Engineer: The target is an anti-sigma factor from Actinospica, possibly only one domain of it.
Target sequence, numbered from its first residue: MAELTVLADKDYLPLARISAMQVAALLQLPLPQVADLRLAVDEACTTFLVAAPGRSVEPAAVSGGRLYLCYDRYPDHLLVTVRGAAPAMWPAQDELGWEMLQAVAASVGTEVADGIGTLTFIEPLEP
Starting nanobody, numbered straight along the chain: DVQLVESGGGLVQPGGSLRLSCAASESISDDDYNAWYRQGPGEQRELVAVILASGRIKYADSVKGRFTISRDNAKNMVYLLMSNLRPEDTAVYYCNRTTFAPWGQGTQVTVSS

Computed backbone of the complex, before any changes:
Amino acid sequence: MAELTVLADKDYLPLARISAMQVAALLQLPLPQVADLRLAVDEACTTFLVAAPGRSVEPAAVSGGRLYLCYDRYPDHLLVTVRGAAPAMWPAQDELGWEMLQAVAASVGTEVADGIGTLTFIEPLEP
Amino acid sequence: DVQLVESGGGLVQPGGSLRLSCAASESISDDDYNAWYRQGPGEQRELVAVILASGRIKYADSVKGRFTISRDNAKNMVYLLMSNLRPEDTAVYYCNRTTFAPWGQGTQVTVSS
């Protein structure tokens, strides 16, 4: 349905948020559901930027590289995929953000291969 | 700027109840969610309960069935009703509404005999 690439940098997360809002508008989602999708995308992208909680490392405002976002529409759900270089202890290095993502999104999945993290979740679509 | 103030904490016996309140200084239409968090002694802060923009409510497994989050939009208040409290619920409790709001001072809840 749509895909974009942004720098893995907190200053570029607003572009990811806008992409979520635009995809939600194309699907004609109710405004409250638009807000939930935006939150889910924001938290999903942030997992790639945040340093492990309680560790003596610099805040992970920038992790380098790029984030790839992909939106795939299915009859009963939207599949969202976020991929990028996986920080140490990904995805739960920011436990609060990870918990919030699991609260707002369904079917959250993660995979790491060759240092690349892939995070997926779905947004249910009501016919 | 929206300011969030937590209140309602205190010392309570196991099995007891408390109602926490979160007051906002003004109504802000860009809030995405309303959430309660807690941080116990020597522990990391954790999500306890959330009301999402869609109205969906989620609870941490450790408090499900015992805690109830609610809100009163007319008063700009969010509440956490805690029932059947246990010693492991001892923590500083915080509320938050957006990624832009800083953490407040929190309110201490202590469950001890």
Every structure here is a model and every verdict on binding a prediction drawn from it; nothing has been measured. Take Leu52→Phe, in CDR2. Is this mutant worse at binding than the parent?

Analyst: Yes, it is predicted to be worse, so the starting design remains the parent. Leu52 packs on the target's Val104. Phe52 keeps that contact and adds the target's Leu39, Met100 and Ala103. A larger hydrophobic contact would normally look helpful, so the contacts don't explain the loss.

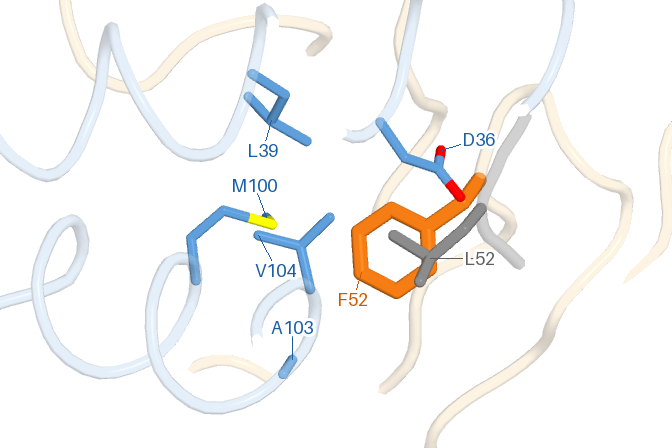
Close-up of Leu52→Phe, with the old side chain in gray, the new one in orange and the target's Asp36, Leu39, Met100, Ala103 and Val104 in blue. Dashes in these pictures mark polar contacts in a single prediction; the discussion ignores those that don't recur across predictions.

Engineer: Now Asp32→His/Tyr33→Thr in CDR1 with Ala53→Ser/Ser54→Lys in CDR2. Does this combination weaken binding?

Analyst: Yes, by a large margin, according to the prediction, and the parent stays. In the parent, Asp32 has no steady contact, while Tyr33 packs on the target's Leu39 and Met100. Ala53 makes a backbone hydrogen bond to the target's Asp36; Ser54 hydrogen-bonds to that same residue and packs on Pro32. The mutant has no reliable modelled placement, so its new contacts can't be read. Thr33 is smaller than Tyr and not aromatic, which may cost hydrophobic contact, but four mutations together leave the blame unassigned.

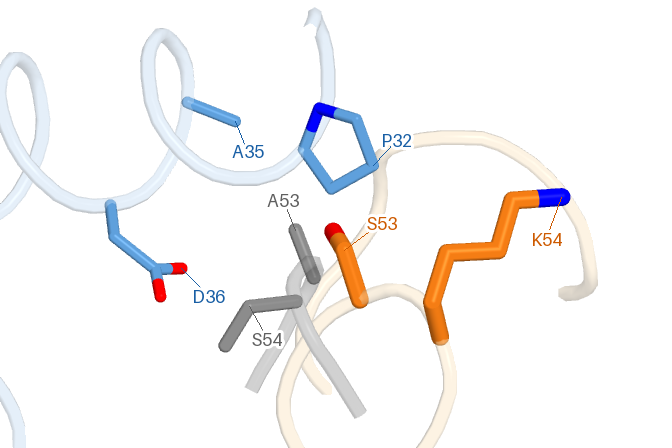
Close-up of Ser54→Lys and Ala53→Ser, laid onto the earlier design's pose, with the target's Pro32, Ala35 and Asp36.

Engineer: Compare the Tyr33→Trp mutant, a single change in CDR1, with the parent: which binds the target more tightly?

Analyst: The parent does, by prediction, and it is kept. Tyr33 and Trp33 both pack on the target's Leu39 and Met100, so the aromatic contact survives. What disappears is nearby: the binder's Ser54 no longer packs on the target's Pro32. Trp is bulkier than Tyr, and the extra size may disturb its surroundings.

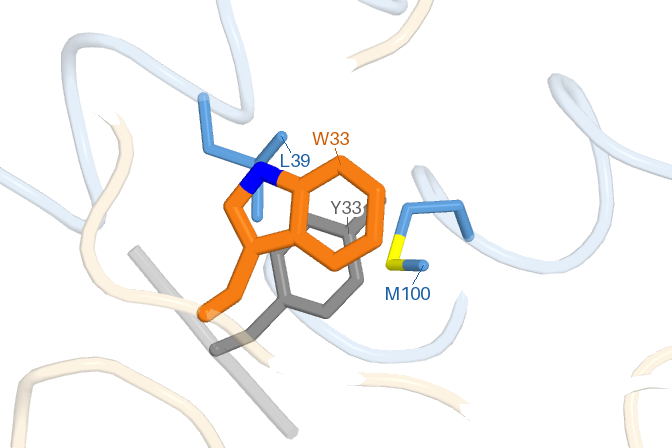
Close-up of Tyr33→Trp, with the target's Leu39 and Met100.

Engineer: Thr99→Arg is in CDR3. Does binding to the target get worse or better with it?

Analyst: Better, most likely, and this mutant becomes the new parent. Thr99 has only a marginal contact with the target's Asp42. Arg99 forms salt bridges with the target's Glu43 and Asp94 and packs on Glu43, Leu96 and Gly97. Two contacts vanish elsewhere: the binder's Ser54 on Pro32 and its Trp103 on Leu96. The likely benefit is a positive charge placed among acidic target residues.

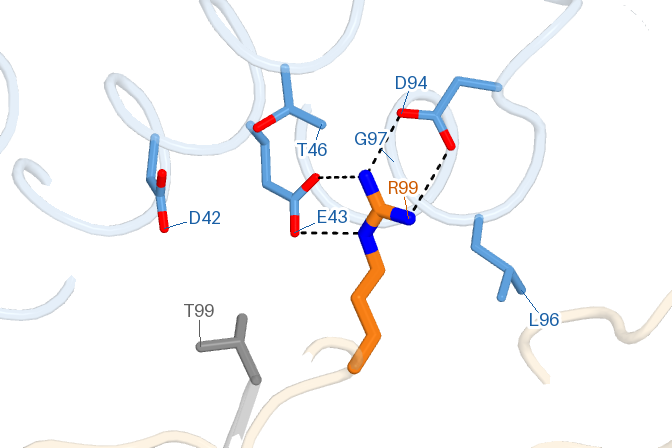
Close-up of Thr99→Arg, with the target's Asp42, Glu43, Thr46, Asp94, Leu96 and Gly97.

Engineer: On that parent, take Tyr33→Asn/Ala53→Ser/Arg56→Ser/Phe100→Asn, spanning all three CDRs. Is binding to the target enhanced?

Analyst: No, it is predicted to be greatly diminished, and the mutant is dropped. In the parent, Tyr33 packs on the target's Leu39 and Met100, Ala53 on Pro32 and Phe100 on Thr46, while Arg56 hydrogen-bonds to the backbone of Val104. The model can't place the mutant dependably. Swapping two aromatics and a charged residue for small polar side chains probably strips away useful contact, though no single mutation can be singled out.

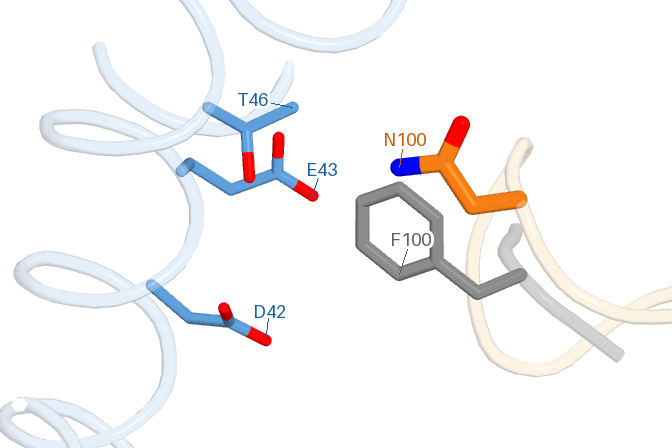
Close-up of Phe100→Asn, laid onto the earlier design's pose, with the target's Asp42, Glu43 and Thr46.

Engineer: Ala53→Gly, alone in CDR2: is this mutant worse at binding than the parent?

Analyst: Yes, worse, by prediction; the parent is unchanged. Ala53 packs on the target's Pro32. Gly53 loses that contact, though its backbone hydrogen-bonds to the target's Asp36. Gly has no side chain to offer Pro32, and the new hydrogen bond apparently doesn't make up for it.

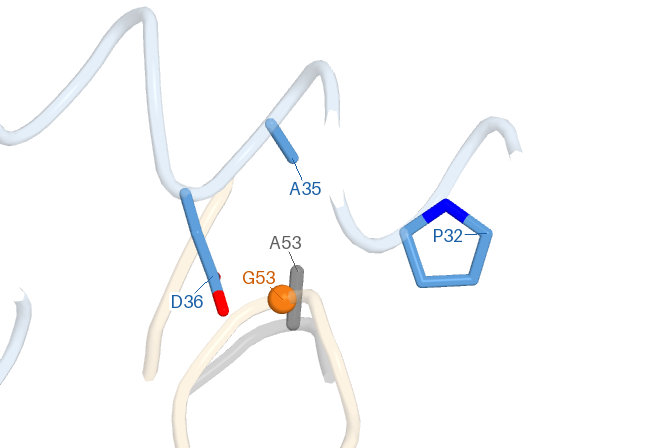
Close-up of Ala53→Gly, with the target's Pro32, Ala35 and Asp36.

Engineer: Next door, does Ser54→Asn weaken binding?

Analyst: Yes, and the predicted drop is large, so the parent stays. Ser54 hydrogen-bonds to the target's Asp36, whereas the mutant has no pose firm enough to read. Asn is polar too and could hydrogen-bond, so its larger size is the likelier problem. As a single mutation, this does pin the loss on position 54.

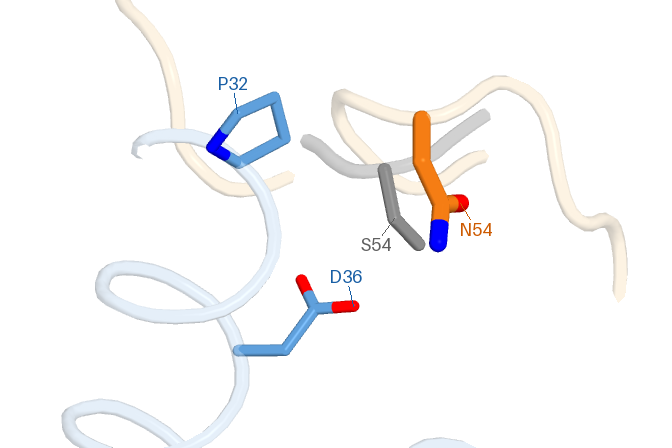
Close-up of Ser54→Asn, laid onto the earlier design's pose, with the target's Pro32 and Asp36.

Engineer: Compare the Ala53→Pro/Phe100→Tyr mutant, changed in CDR2 and CDR3, with the parent: which binds more tightly?

Analyst: Neither; they look equivalent in the predictions, and the parent is retained. Ala53 packs on the target's Pro32, while Pro53 packs on Ala35 and Leu39 instead. Phe100 packs on the target's Thr46, a contact that Tyr100 all but loses. The binder's Glu46 also no longer sits close to the like-charged Glu99 of the target. Pro53's hydrophobic contacts may offset the weaker one at position 100, but the pair can't be separated.

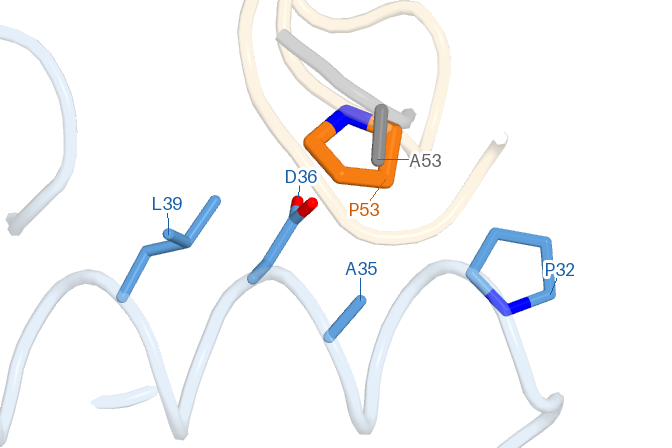
Close-up of Ala53→Pro, with the target's Pro32, Ala35, Asp36 and Leu39.

Engineer: Leu52→Phe again, now with Arg99 in the parent. Does binding get worse or better?

Analyst: Most likely neither, so the parent is kept. Leu52 packs on the target's Asp36 and Val104; Phe52 packs on Leu39, Met100, Ala103 and Val104. The binder's Trp103 also regains its contact with the target's Leu96. Phe may simply trade one set of contacts for another. Why the same mutation is predicted to hurt the starting design but not this one isn't clear from the contacts.

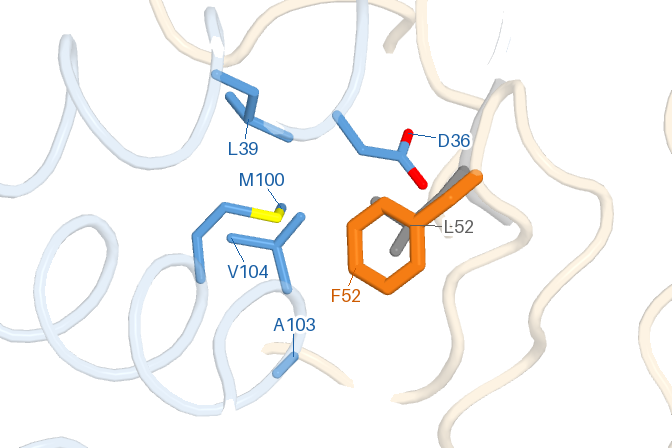
Close-up of Leu52→Phe in the Arg99 parent, with the target's Asp36, Leu39, Met100, Ala103 and Val104.

Engineer: Ile28→Ser in CDR1 comes with Lys58→Trp in CDR2. Is binding to the target enhanced by this mutant?

Analyst: Yes, enhanced, by prediction, and it becomes the new parent. Position 28 has no steady target contact before or after. Lys58 and Trp58 both pack on the target's Ala103. Elsewhere, the binder's Asp31 now packs on Arg38 and its Trp103 on Leu96, while Arg99 loses its salt bridge with Asp94. Trp's broad aromatic surface may suit Ala103 better than a charged Lys, but the two mutations were not separated.

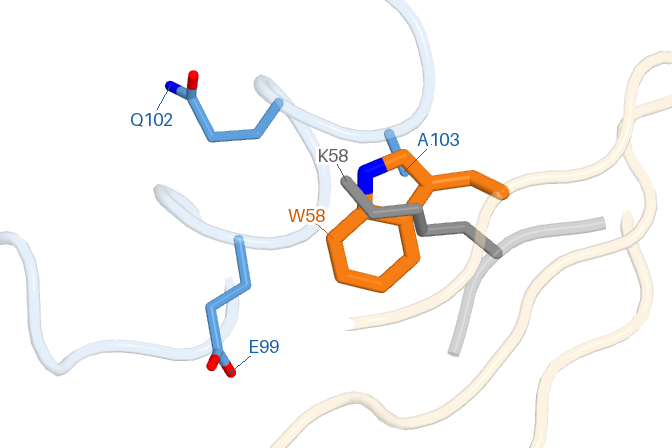
Close-up of Lys58→Trp, with the target's Glu99, Gln102 and Ala103.

Engineer: With Trp58 now in the parent, consider Tyr33→Val in CDR1 plus Ser54→Arg/Arg56→Tyr/Trp58→Tyr in CDR2. Is this mutant worse at binding?

Analyst: Yes, far worse, in the prediction; the parent holds. Tyr33's packing on the target's Leu39 and Met100 disappears with Val33. Arg56 has a salt bridge with Asp36 and a hydrogen bond to the backbone of Val104; Tyr56 has no steady contact. Ser54 already packs on Pro32 and hydrogen-bonds to Asp36, and Arg54 adds salt bridges with Asp36 and Glu123. Tyr58 still packs on Ala103. The whole pose shifts, and the binder's Leu47 loses its backbone hydrogen bond to the target's Glu99. The new charge pairs evidently don't compensate, though the fault can't be assigned to one mutation.

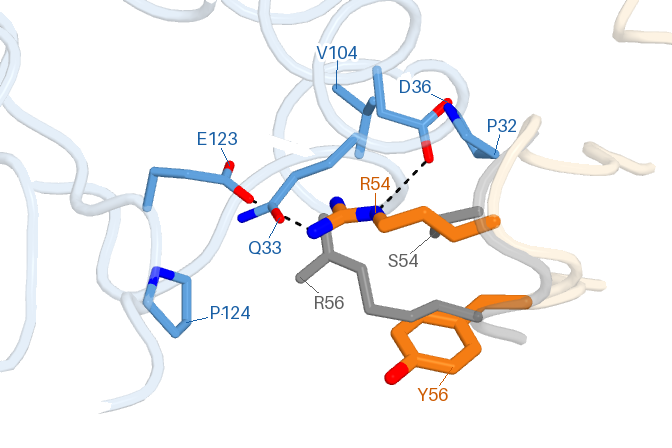
Close-up of Ser54→Arg and Arg56→Tyr, with the target's Pro32, Gln33, Asp36, Val104, Glu123 and Pro124.

Engineer: Does Asp30→Ile/Asp31→Glu/Asn34→Asp in CDR1, with Ala101→Gly in CDR3, weaken binding?

Analyst: No, it is predicted to strengthen it, and this mutant is the new parent. Asp30 only grazes the target's Pro32; Ile30 packs on both Leu31 and Pro32. Glu31 keeps Asp31's salt bridge with Arg38 and packs on Ala35. Positions 34 and 101 have no steady contact either way. Arg99 regains its salt bridge with Asp94, while the binder's Trp103 loses Leu96. A hydrophobic Ile plausibly suits Leu31 and Pro32 better than a charged Asp, but the gain belongs to the group.

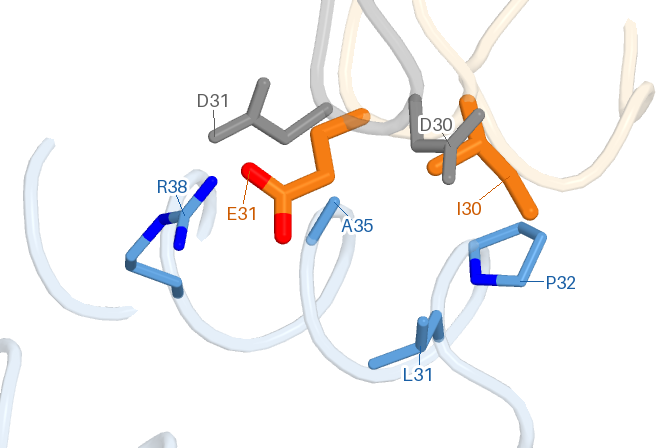
Close-up of Asp31→Glu and Asp30→Ile, with the target's Leu31, Pro32, Ala35 and Arg38.

Engineer: Compare the Ala53→Val/Ser54→Arg/Arg56→Lys/Arg99→Ser mutant, three changes in CDR2 and one in CDR3, with this parent: which binds more tightly?

Analyst: The parent, by a wide predicted margin, so it stays. There, Ala53 and Ser54 both pack on the target's Pro32 and hydrogen-bond to Asp36, Ala53 through its backbone. Arg56 bridges to Asp36 and hydrogen-bonds to the backbone of Val104, and Arg99 pairs with Glu43 and Asp94. The mutant's placement is too uncertain to interpret. Ser99 can't supply Arg's positive charge, a probable cost, but three other mutations share the result.

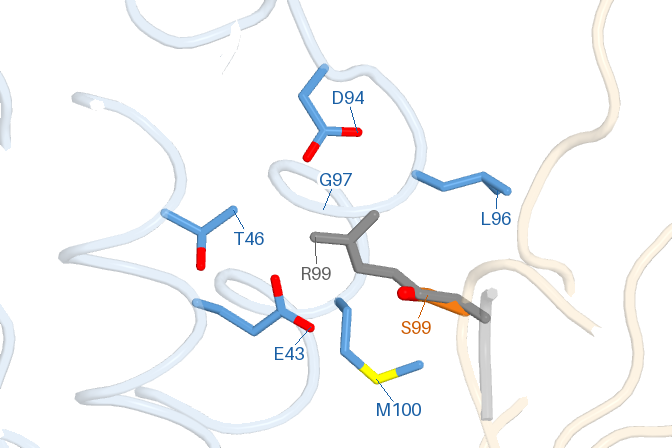
Close-up of Arg99→Ser, laid onto the earlier design's pose, with the target's Glu43, Thr46, Asp94, Leu96, Gly97 and Met100.

Engineer: For Tyr33→Trp/Ala53→Trp, in CDR1 and CDR2, does binding get worse or better?

Analyst: Worse, most likely, and by a lot; the parent is kept. Tyr33 packs on the target's Leu39 and Met100, and Ala53 packs on Pro32 with a backbone hydrogen bond to Asp36. No trustworthy pose emerges for the mutant. Trp is far larger than Ala, so crowding at position 53 is a reasonable suspicion, but the pair doesn't prove it.

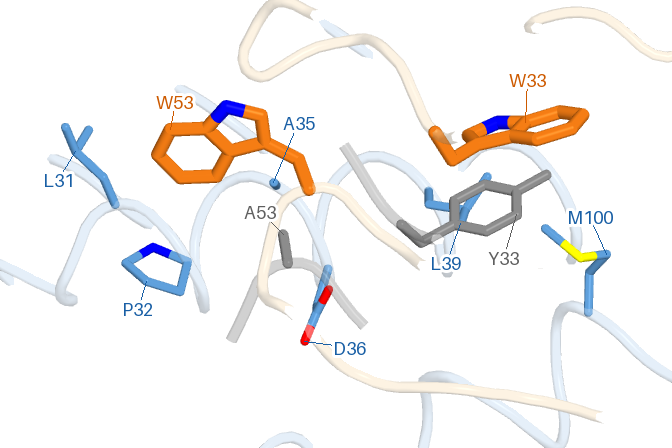
Close-up of Ala53→Trp and Tyr33→Trp, with the target's Leu31, Pro32, Ala35, Asp36, Leu39 and Met100.

Engineer: Ile30→Pro/Glu31→Val in CDR1, Leu52→Ala in CDR2 and Arg99→Lys in CDR3: is binding to the target enhanced?

Analyst: No, it is predicted to be severely diminished, and the parent remains. Pro30 loses Ile30's packing on the target's Leu31 and Pro32, and Val31 loses Glu31's contacts with Ala35 and Arg38. Ala52 keeps only faint contact where Leu52 packs on Asp36 and Val104. Lys99 pairs with Asp42 and Glu43, but gives up Asp94, Leu96 and Gly97. The binder's Asp32 gains a salt bridge with Arg38, yet Leu47 loses its backbone hydrogen bond to Glu99. The combined loss of contact probably matters; the share of each mutation is unknown.

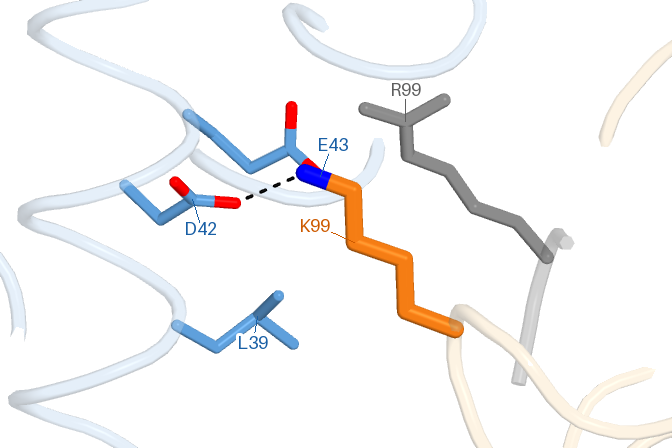
Close-up of Arg99→Lys, with the old binder laid onto the new pose and the target's Leu39, Asp42 and Glu43.

Engineer: Leu52→Phe/Arg56→Lys, both in CDR2: is this mutant worse at binding than the parent?

Analyst: No, they're comparable in the predictions, and the parent is not replaced. Phe52 exchanges Leu52's contacts with the target's Asp36 and Val104 for Leu39, Met100, Ala103 and Val104. Lys56 keeps the hydrogen bond to the backbone of Val104 but not the salt bridge with Asp36. The binder's Val50 also stops packing on Met100. Phe's wider hydrophobic contact may balance these losses.

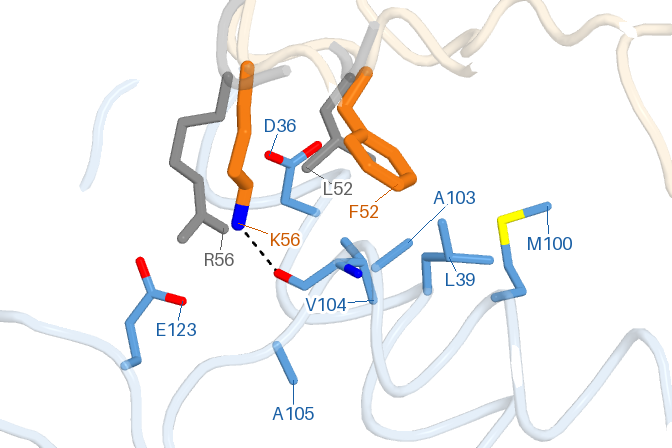
Close-up of Leu52→Phe and Arg56→Lys, with the target's Asp36, Leu39, Met100, Ala103, Val104, Ala105 and Glu123.

Engineer: Which design stands best overall?

Analyst: The parent carrying Thr99→Arg, Ile28→Ser/Lys58→Trp and Asp30→Ile/Asp31→Glu/Asn34→Asp/Ala101→Gly. It is predicted to bind far better than the starting design, through a confidently modelled interface.
Best design: DVQLVESGGGLVQPGGSLRLSCAASESSSIEDYDAWYRQGPGEQRELVAVILASGRIWYADSVKGRFTISRDNAKNMVYLLMSNLRPEDTAVYYCNRTRFGPWGQGTQVTVSS

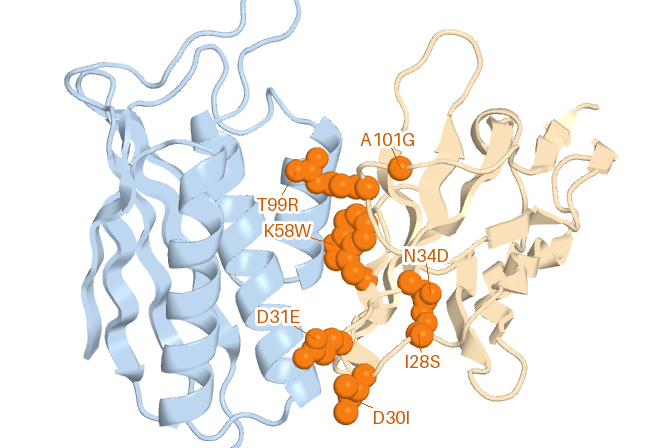
The whole final complex, with the target in pale blue, the binder in pale orange and the side chains that differ from the start as orange spheres.

Engineer: So what does this target want from a binder?

Analyst: The predictions favor hydrophobic contact flanked by well-placed charges. At 99, Arg is the clearest gain, since it came alone and meets the target's Glu43 and Asp94; Lys and Ser appear only in failing groups. At 33, keep Tyr against Leu39 and Met100: Trp alone is predicted to be worse, and Thr, Asn and Val fall within groups that fail.

In CDR2, position 54 wants a small Ser beside Asp36. Asn alone is heavily penalized, and Lys and Arg fare badly in combinations. At 53, small Ala is favored over Gly, Pro looks tolerable alongside Tyr100, and larger Trp is suspect. Position 52 wants a sizeable hydrophobic side chain: Leu is the safe choice, while Phe ranges from worse to equivalent depending on the parent. Arg56 serves both Asp36 and the backbone of Val104; Lys seems acceptable when paired with Phe52. Trp58 against Ala103 is promising but was never isolated from Ile28→Ser.

In CDR1, Ile30 facing Leu31 and Pro32, and an acidic residue at 31 facing Arg38, are favored with the same caution. The framework's Tyr37 and Leu47, and Val50 in CDR2, also touch the target but were never varied, so their preferences remain open.

What to avoid is extra bulk at 54, loss of the aromatic at 33, and loss of positive charge at 99. More contacts alone aren't a reliable guide, as Phe52 shows.